Scientist: The target is the antitoxin HicB from Chromatiales, possibly just one domain of it, and the binder is a nanobody.

Target sequence: MNVNCYIYQITWSPEDDAYLGRCVEFPALSWLASTPEEALLGIRQVIADVIADLEINAESIPEPVDKKHYCKAA

Starting nanobody: EVQLVESGGGLVQAGGFLRLSCELRGSSFRYSYMAWFRQAPGKEREFVAGMSFRAYYAEFVKGRFTISRDNAKSTVYLQMSSLKPEDTAIYFCARSYGNRYSPDPSSYDYWGRGTQVTVSS

How does the starting design sit?

Colleague: All structures and binding effects here are computed estimates that would need testing at the bench. Numbering runs sequentially along each chain, without an antibody scheme.

In the binder's CDR1, Tyr31 rests against target Trp31, Leu41, Gly42 and Gln45. In CDR2, Phe53 covers target Ala18, Leu32 and Ala33, while Arg54 hydrogen-bonds to the backbone of target Asp16. In CDR3, Tyr97 lies along a target helix at Asp49, Val50 and Asp53, and both it and Tyr110 hydrogen-bond to that Asp53. Binder Gly98 makes a backbone hydrogen bond to target Ser30. Binder Arg100 forms a salt bridge with target Asp16, hydrogen-bonds to Ser13, and leans on Leu20 and Leu32.

Scientist: Each trial makes substitutions in the incumbent, the best binder so far. The first combines Ser28Asn, Gly98Tyr and Tyr110Asp. Better, worse or a tie?

Colleague: Predicted worse, with no reliable pose. Binder Ser28 only grazes the target in the incumbent, but Gly98 and Tyr110 both supply hydrogen bonds. Aspartate at 110 could repel target Asp53, though its effect can't be separated from the others.

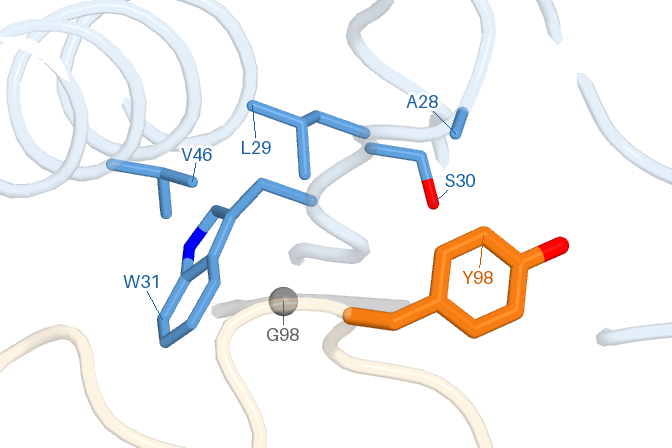
Gly98Tyr near target Leu29, Ser30 and Trp31, with the old side chain gray, the new one orange and target residues blue. In every panel, a dashed line is a polar contact in that particular model; the text counts only contacts that most of the models share.

Scientist: Do Tyr31Lys, Phe53Trp and Arg54Lys together help or hurt?

Colleague: They hurt predicted binding, and no convincing complex emerges. The binder gives up the ring resting on target Trp31, enlarges the one over Leu32, and replaces the arginine bonded to Asp16's backbone. Any of these could matter.

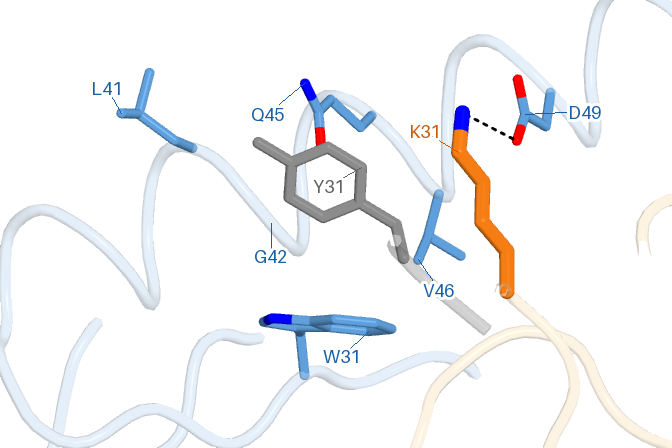
Tyr31Lys beside target Trp31, Gln45 and Asp49.

Scientist: What is expected from Ser28Asp with Gly98Asp?

Colleague: Probably diminished binding, and the placement becomes uncertain. Binder Ser28 sits near target Asp49, and Gly98 bonds to target Ser30. Adding carboxylates against an already acidic surface plausibly brings repulsion.

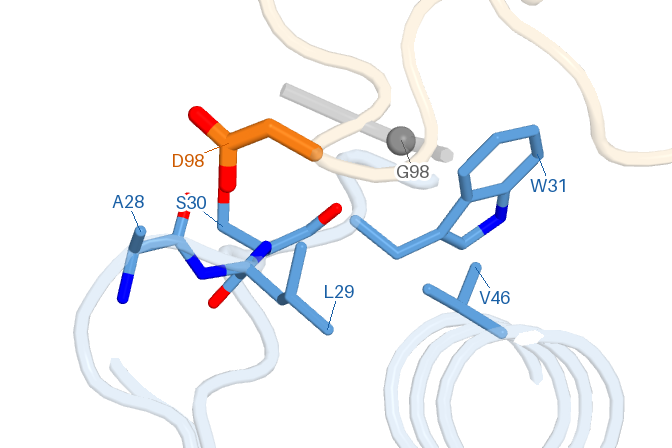
Gly98Asp, with the variant laid onto the earlier design's pose, near target Ser30, Trp31 and Val46.

Scientist: How does Gly98His with Tyr110His rank?

Colleague: A predicted tie, so the incumbent stays. Binder His98 lies against target Ser30 in place of glycine's hydrogen bond, and His110 only brushes target Asp53. Meanwhile, binder Ser27 and Tyr31 gain hydrogen bonds to target Asp49 and Glu38, respectively, perhaps offsetting the losses. Position 98 can apparently accommodate a side chain.

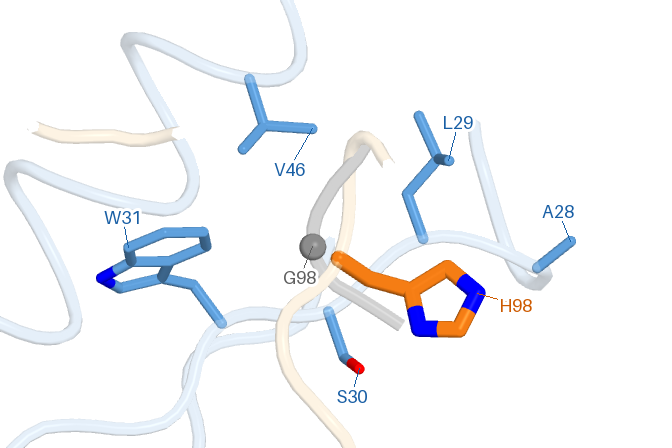
Gly98His beside target Leu29, Ser30 and Trp31.

Scientist: Does Tyr97Val with Arg100Tyr help or hurt?

Colleague: It hurts in the prediction, leaving no dependable pose. Valine lacks the reach and hydroxyl that binder Tyr97 brings to target Asp53, and tyrosine cannot reproduce Arg100's salt bridge with target Asp16. Either loss could loosen CDR3.

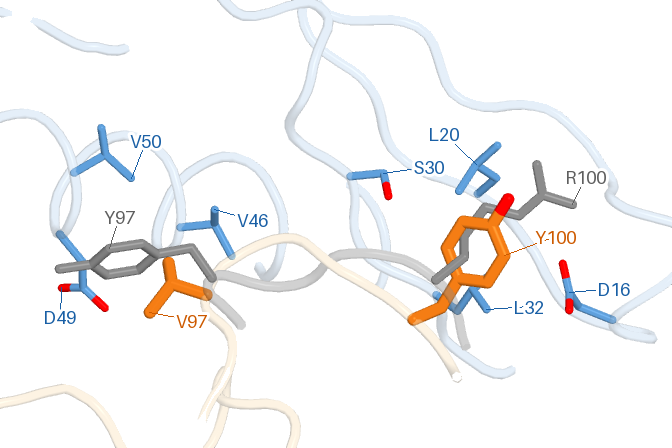
Arg100Tyr and Tyr97Val among target Asp16, Leu32, Asp49 and Val50.

Scientist: What is the expected outcome of Tyr31Arg, Phe53Trp and Tyr56Asn?

Colleague: Probably much improved binding, and this becomes the incumbent. Binder Arg31 still lies against target Trp31 and Gln45, trades Leu41 and Gly42 for Val46, and adds a salt bridge with Asp49. Its long, positively tipped side chain seems suited to an aromatic patch beside an acid. Binder Trp53 covers the same residues as phenylalanine with a broader ring, and Asn56 gives up tyrosine's faint contacts.

Elsewhere, binder Ser27 gains a hydrogen bond to target Asp53, and Tyr97 exchanges target Asp49 for Leu29. The salt bridge is an attractive explanation, but the credit belongs to all three substitutions together.

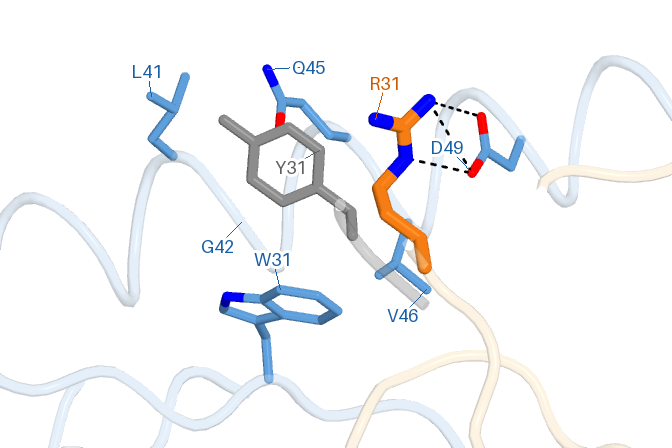
Tyr31Arg beside target Trp31, Gln45, Val46 and Asp49.

Scientist: On that new incumbent, is Tyr97Phe with Arg100Asn better, worse or level?

Colleague: Predicted far worse, without a credible pose. Phenylalanine keeps the ring but lacks the hydroxyl for target Asp53. Asparagine is too short and neutral to replace binder Arg100 at target Asp16. Removing that arginine's positive charge from beside target Arg22 apparently doesn't compensate.

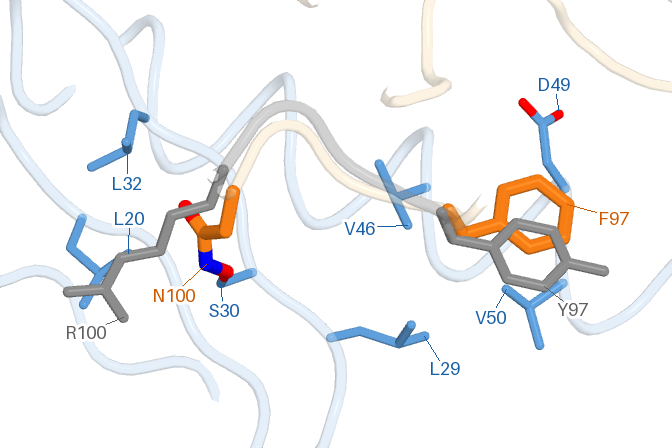
Tyr97Phe and Arg100Asn near target Leu20, Leu29, Leu32 and Val50.

Scientist: Do Ser28Thr, Gly98Lys and Arg100Lys help or hurt?

Colleague: They hurt predicted binding badly, and the binder finds no settled position. Its Ser28 and Gly98 make only glancing contacts in the incumbent, whereas Arg100 bridges to target Asp16 and covers Leu20 and Leu32. Lysine may fit that site poorly, or disturb the loop at 98.

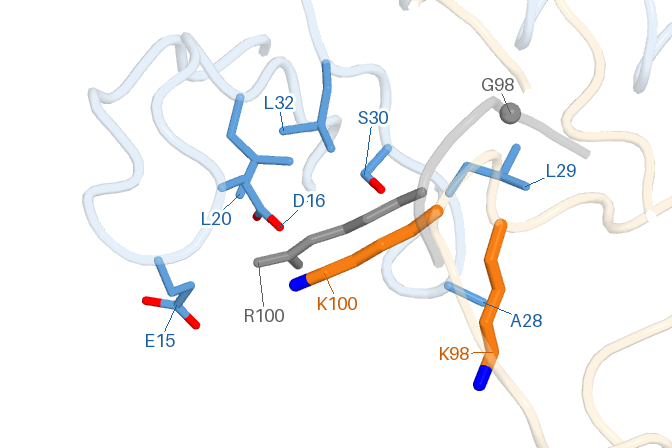
Arg100Lys and Gly98Lys near target Asp16, Leu20, Ser30 and Leu32.

Scientist: What should we expect from Arg31Tyr with Trp53Val?

Colleague: Probably much weaker binding, with no trustworthy pose. Restoring tyrosine removes the salt bridge to target Asp49, and valine offers little surface for target Ala18, Leu32 and Ala33. The starting design docks with Tyr31, so I suspect the missing ring at 53 contributes.

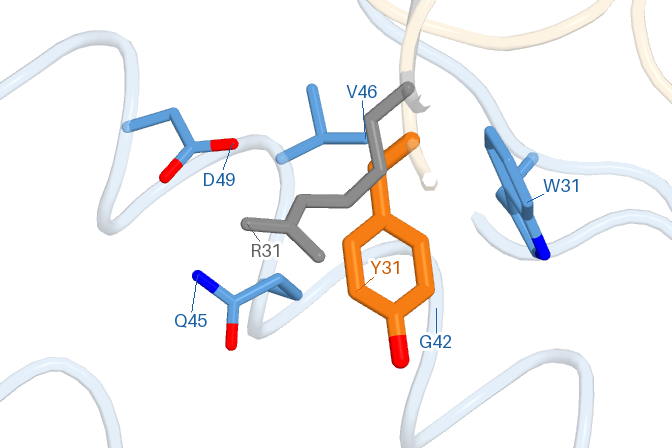
Arg31Tyr beside target Trp31, Gln45 and Asp49.

Scientist: Where does Arg54Lys with Arg100Ala rank?

Colleague: Far worse by prediction, although it still docks. Binder Arg54 hydrogen-bonds to the backbones of target Asp16 and Asp17, while Lys54 holds no lasting contact. Binder Ala100 loses the salt bridge and only skims target Ser30 and Leu32, and Trp53 slips off target Ala33. Both attachments to the target's acidic turn disappear together.

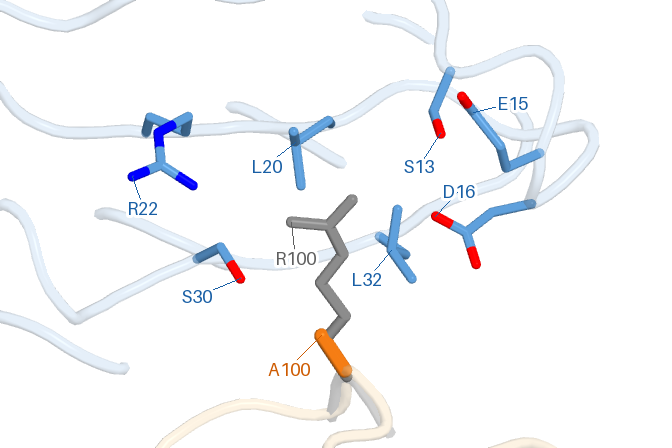
Arg100Ala near target Asp16, Leu20, Ser30 and Leu32.

Scientist: Does Gly26Ala with Arg100Lys help or hurt?

Colleague: It hurts considerably in the prediction. Binder Lys100 keeps the salt bridge to target Asp16 and the contact with Leu32, but loses Leu20. Binder Ala26 drops glycine's slight touch on target Asp53, while Ser28 gains contact with target Asp49. Arginine's broad, flat tip may matter beyond its charge, though replacing glycine could also strain CDR1.

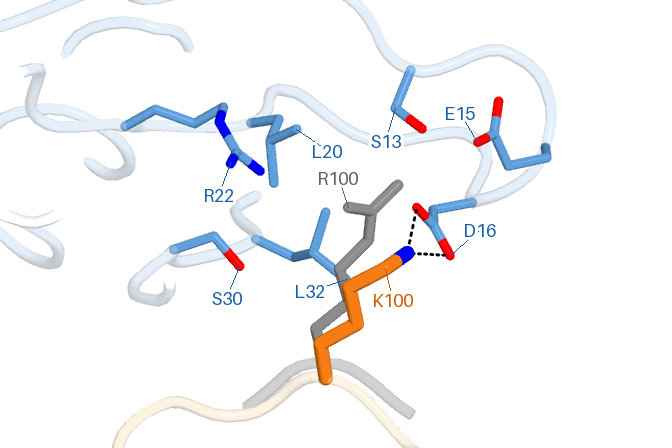
Arg100Lys among target Asp16, Leu20, Arg22 and Leu32.

Scientist: What is the outlook for Arg31Lys with Tyr110Trp?

Colleague: Probably greatly diminished binding, with no clear pose. Lysine retains the charge for target Asp49 but lacks a flat group, which both arginine and tyrosine can offer target Trp31. Binder Tyr110 only grazes target Asn57 in the incumbent, yet a bulkier ring there could also interfere.

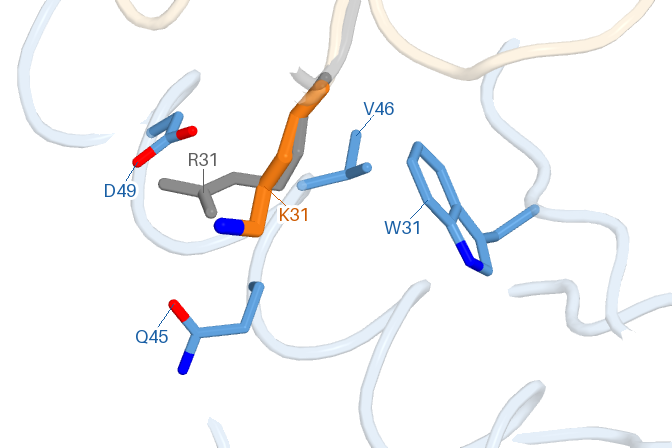
Arg31Lys beside target Trp31, Gln45, Val46 and Asp49.

Scientist: Better, worse or a tie for Tyr97Trp, Gly98Leu and Asn99Val?

Colleague: Predicted far worse, and no reliable complex forms. In the incumbent, binder Tyr97 bonds to target Asp53, while Asn99 nestles against target Trp31 and Leu32 and hydrogen-bonds to Leu32's backbone. Making this whole stretch more hydrophobic may sacrifice those bonds and distort the loop.

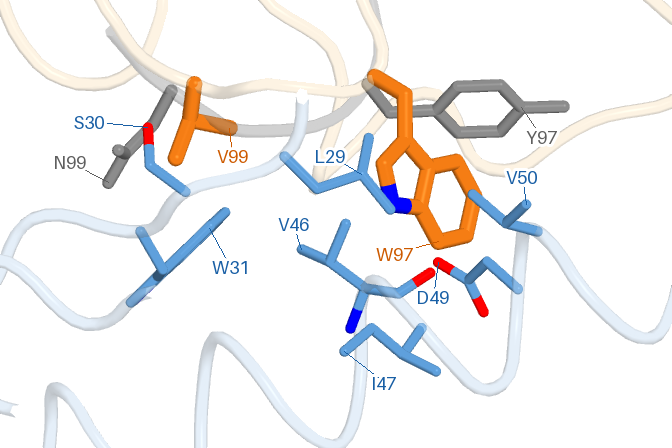
Tyr97Trp and Asn99Val, with the variant laid onto the earlier design's pose, near target Leu29, Trp31 and Val50.

Scientist: Do Ser27Thr and Arg54Gln help or hurt?

Colleague: They hurt predicted binding severely. Neither new residue keeps a steady contact, so the binder loses Ser27's hydrogen bond to target Asp53 and Arg54's bonds to the target backbone. Binder Arg31 also leaves target Trp31, and Tyr97 loses its bond to Asp53. Binder Arg100 presses more against target Asp16, but the changes seem to unsettle the wider interface.

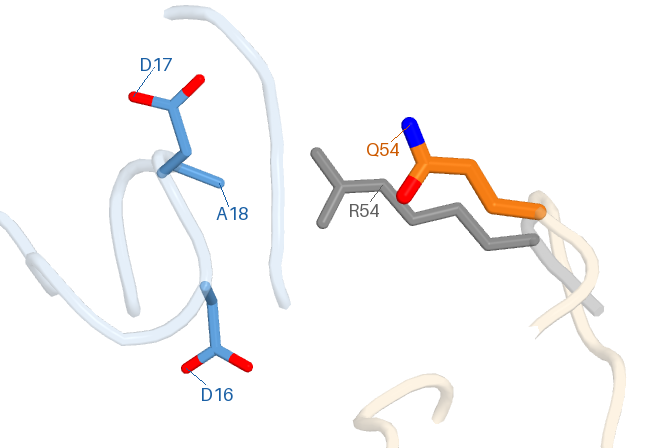
Arg54Gln beside target Asp16, Asp17 and Ala18.

Scientist: What is expected of Ser28Asn with Arg95Tyr?

Colleague: Probably much poorer binding, with the pose unresolved. Binder Ser28 and Arg95 only brush target Asp49 and Asp53, respectively, so the contacts don't explain a drop this large. Arg95 might support CDR3's shape or contribute useful positive charge.

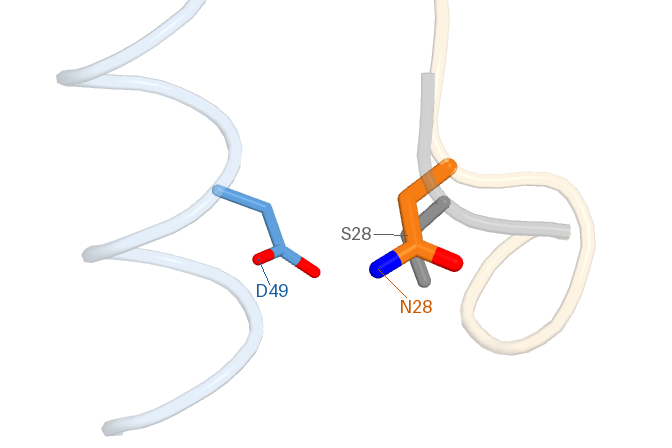
Ser28Asn near target Asp49.

Scientist: How does Ser28Gln with Arg30Glu compare?

Colleague: Predicted better, and it becomes the incumbent. Binder Gln28 rests against target Asp49, which serine scarcely reaches. Binder Arg30 only skims target Trp31, and Glu30 makes no persistent contact. Glutamine's extra length may help, but the charge reversal could contribute in ways the contacts don't show.

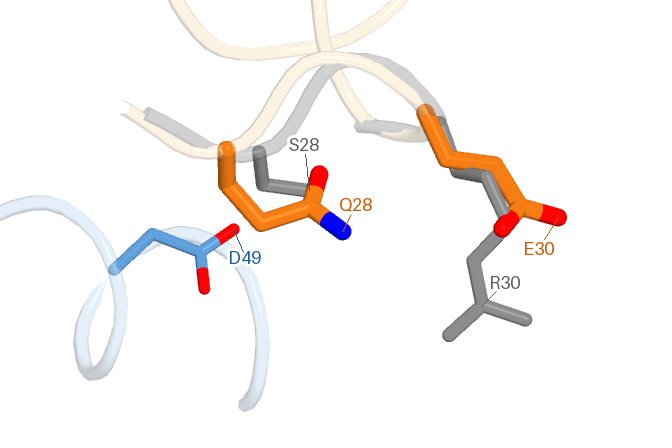
Ser28Gln and Arg30Glu, with target Asp49.

Scientist: Starting from that design, does Tyr97Phe with Asn99Asp help or hurt?

Colleague: It hurts predicted binding greatly, leaving the placement in doubt. Phenylalanine again removes the hydroxyl bonded to target Asp53. Aspartate resembles binder Asn99 in shape, but cannot donate a side-chain hydrogen bond and would put a charge against target Trp31 and Leu32. Either could be costly.

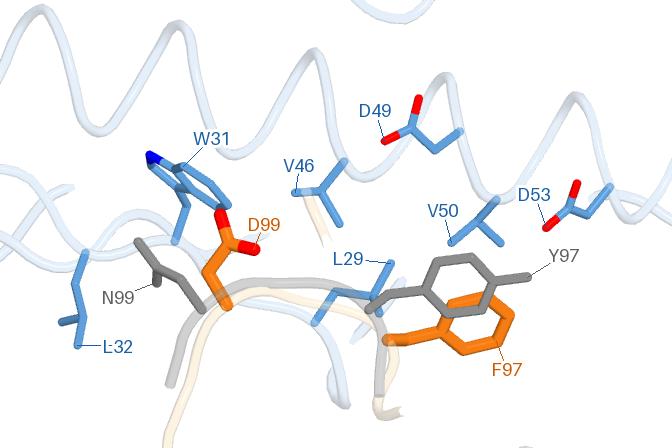
Tyr97Phe and Asn99Asp, with the variant laid onto the earlier design's pose, near target Trp31, Leu32 and Asp53.

Scientist: Which design is best overall?

Colleague: The one carrying Tyr31Arg, Phe53Trp and Tyr56Asn, followed by Ser28Gln and Arg30Glu. It is predicted to bind far better than the start, with a confidently modelled interface.

Final nanobody: EVQLVESGGGLVQAGGFLRLSCELRGSQFERSYMAWFRQAPGKEREFVAGMSWRANYAEFVKGRFTISRDNAKSTVYLQMSSLKPEDTAIYFCARSYGNRYSPDPSSYDYWGRGTQVTVSS

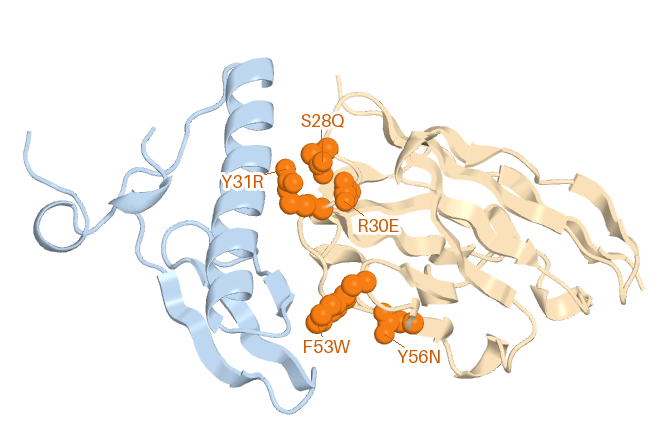
The whole final complex, with the target pale blue, the binder pale orange and side chains that differ from the start as orange spheres.

Scientist: So what does this target want from a binder?

Colleague: The predictions favor hydrogen-bond donors and well-placed arginines around its acidic patches, with aromatic cover between them. Along the target helix, that means binder Arg31 pairing with Asp49 while lying against Trp31, Gln28 reaching Asp49, and the hydroxyls of Ser27 and Tyr97 meeting Asp53. On the target strands, they favor a large ring at binder position 53 over Ala18, Leu32 and Ala33, and a neutral amide at 99 bonding to Leu32's backbone. At the target's Asp16 turn, they favor binder arginines at both 54 and 100.

They disfavor swapping those three arginines for lysine, removing Tyr97's hydroxyl, shrinking the ring at 53, and placing acids at binder positions 28, 98, 99 or 110. Acid is tolerated at 30, where it makes no steady target contact. Every trial combines substitutions, so each single-position preference remains an inference.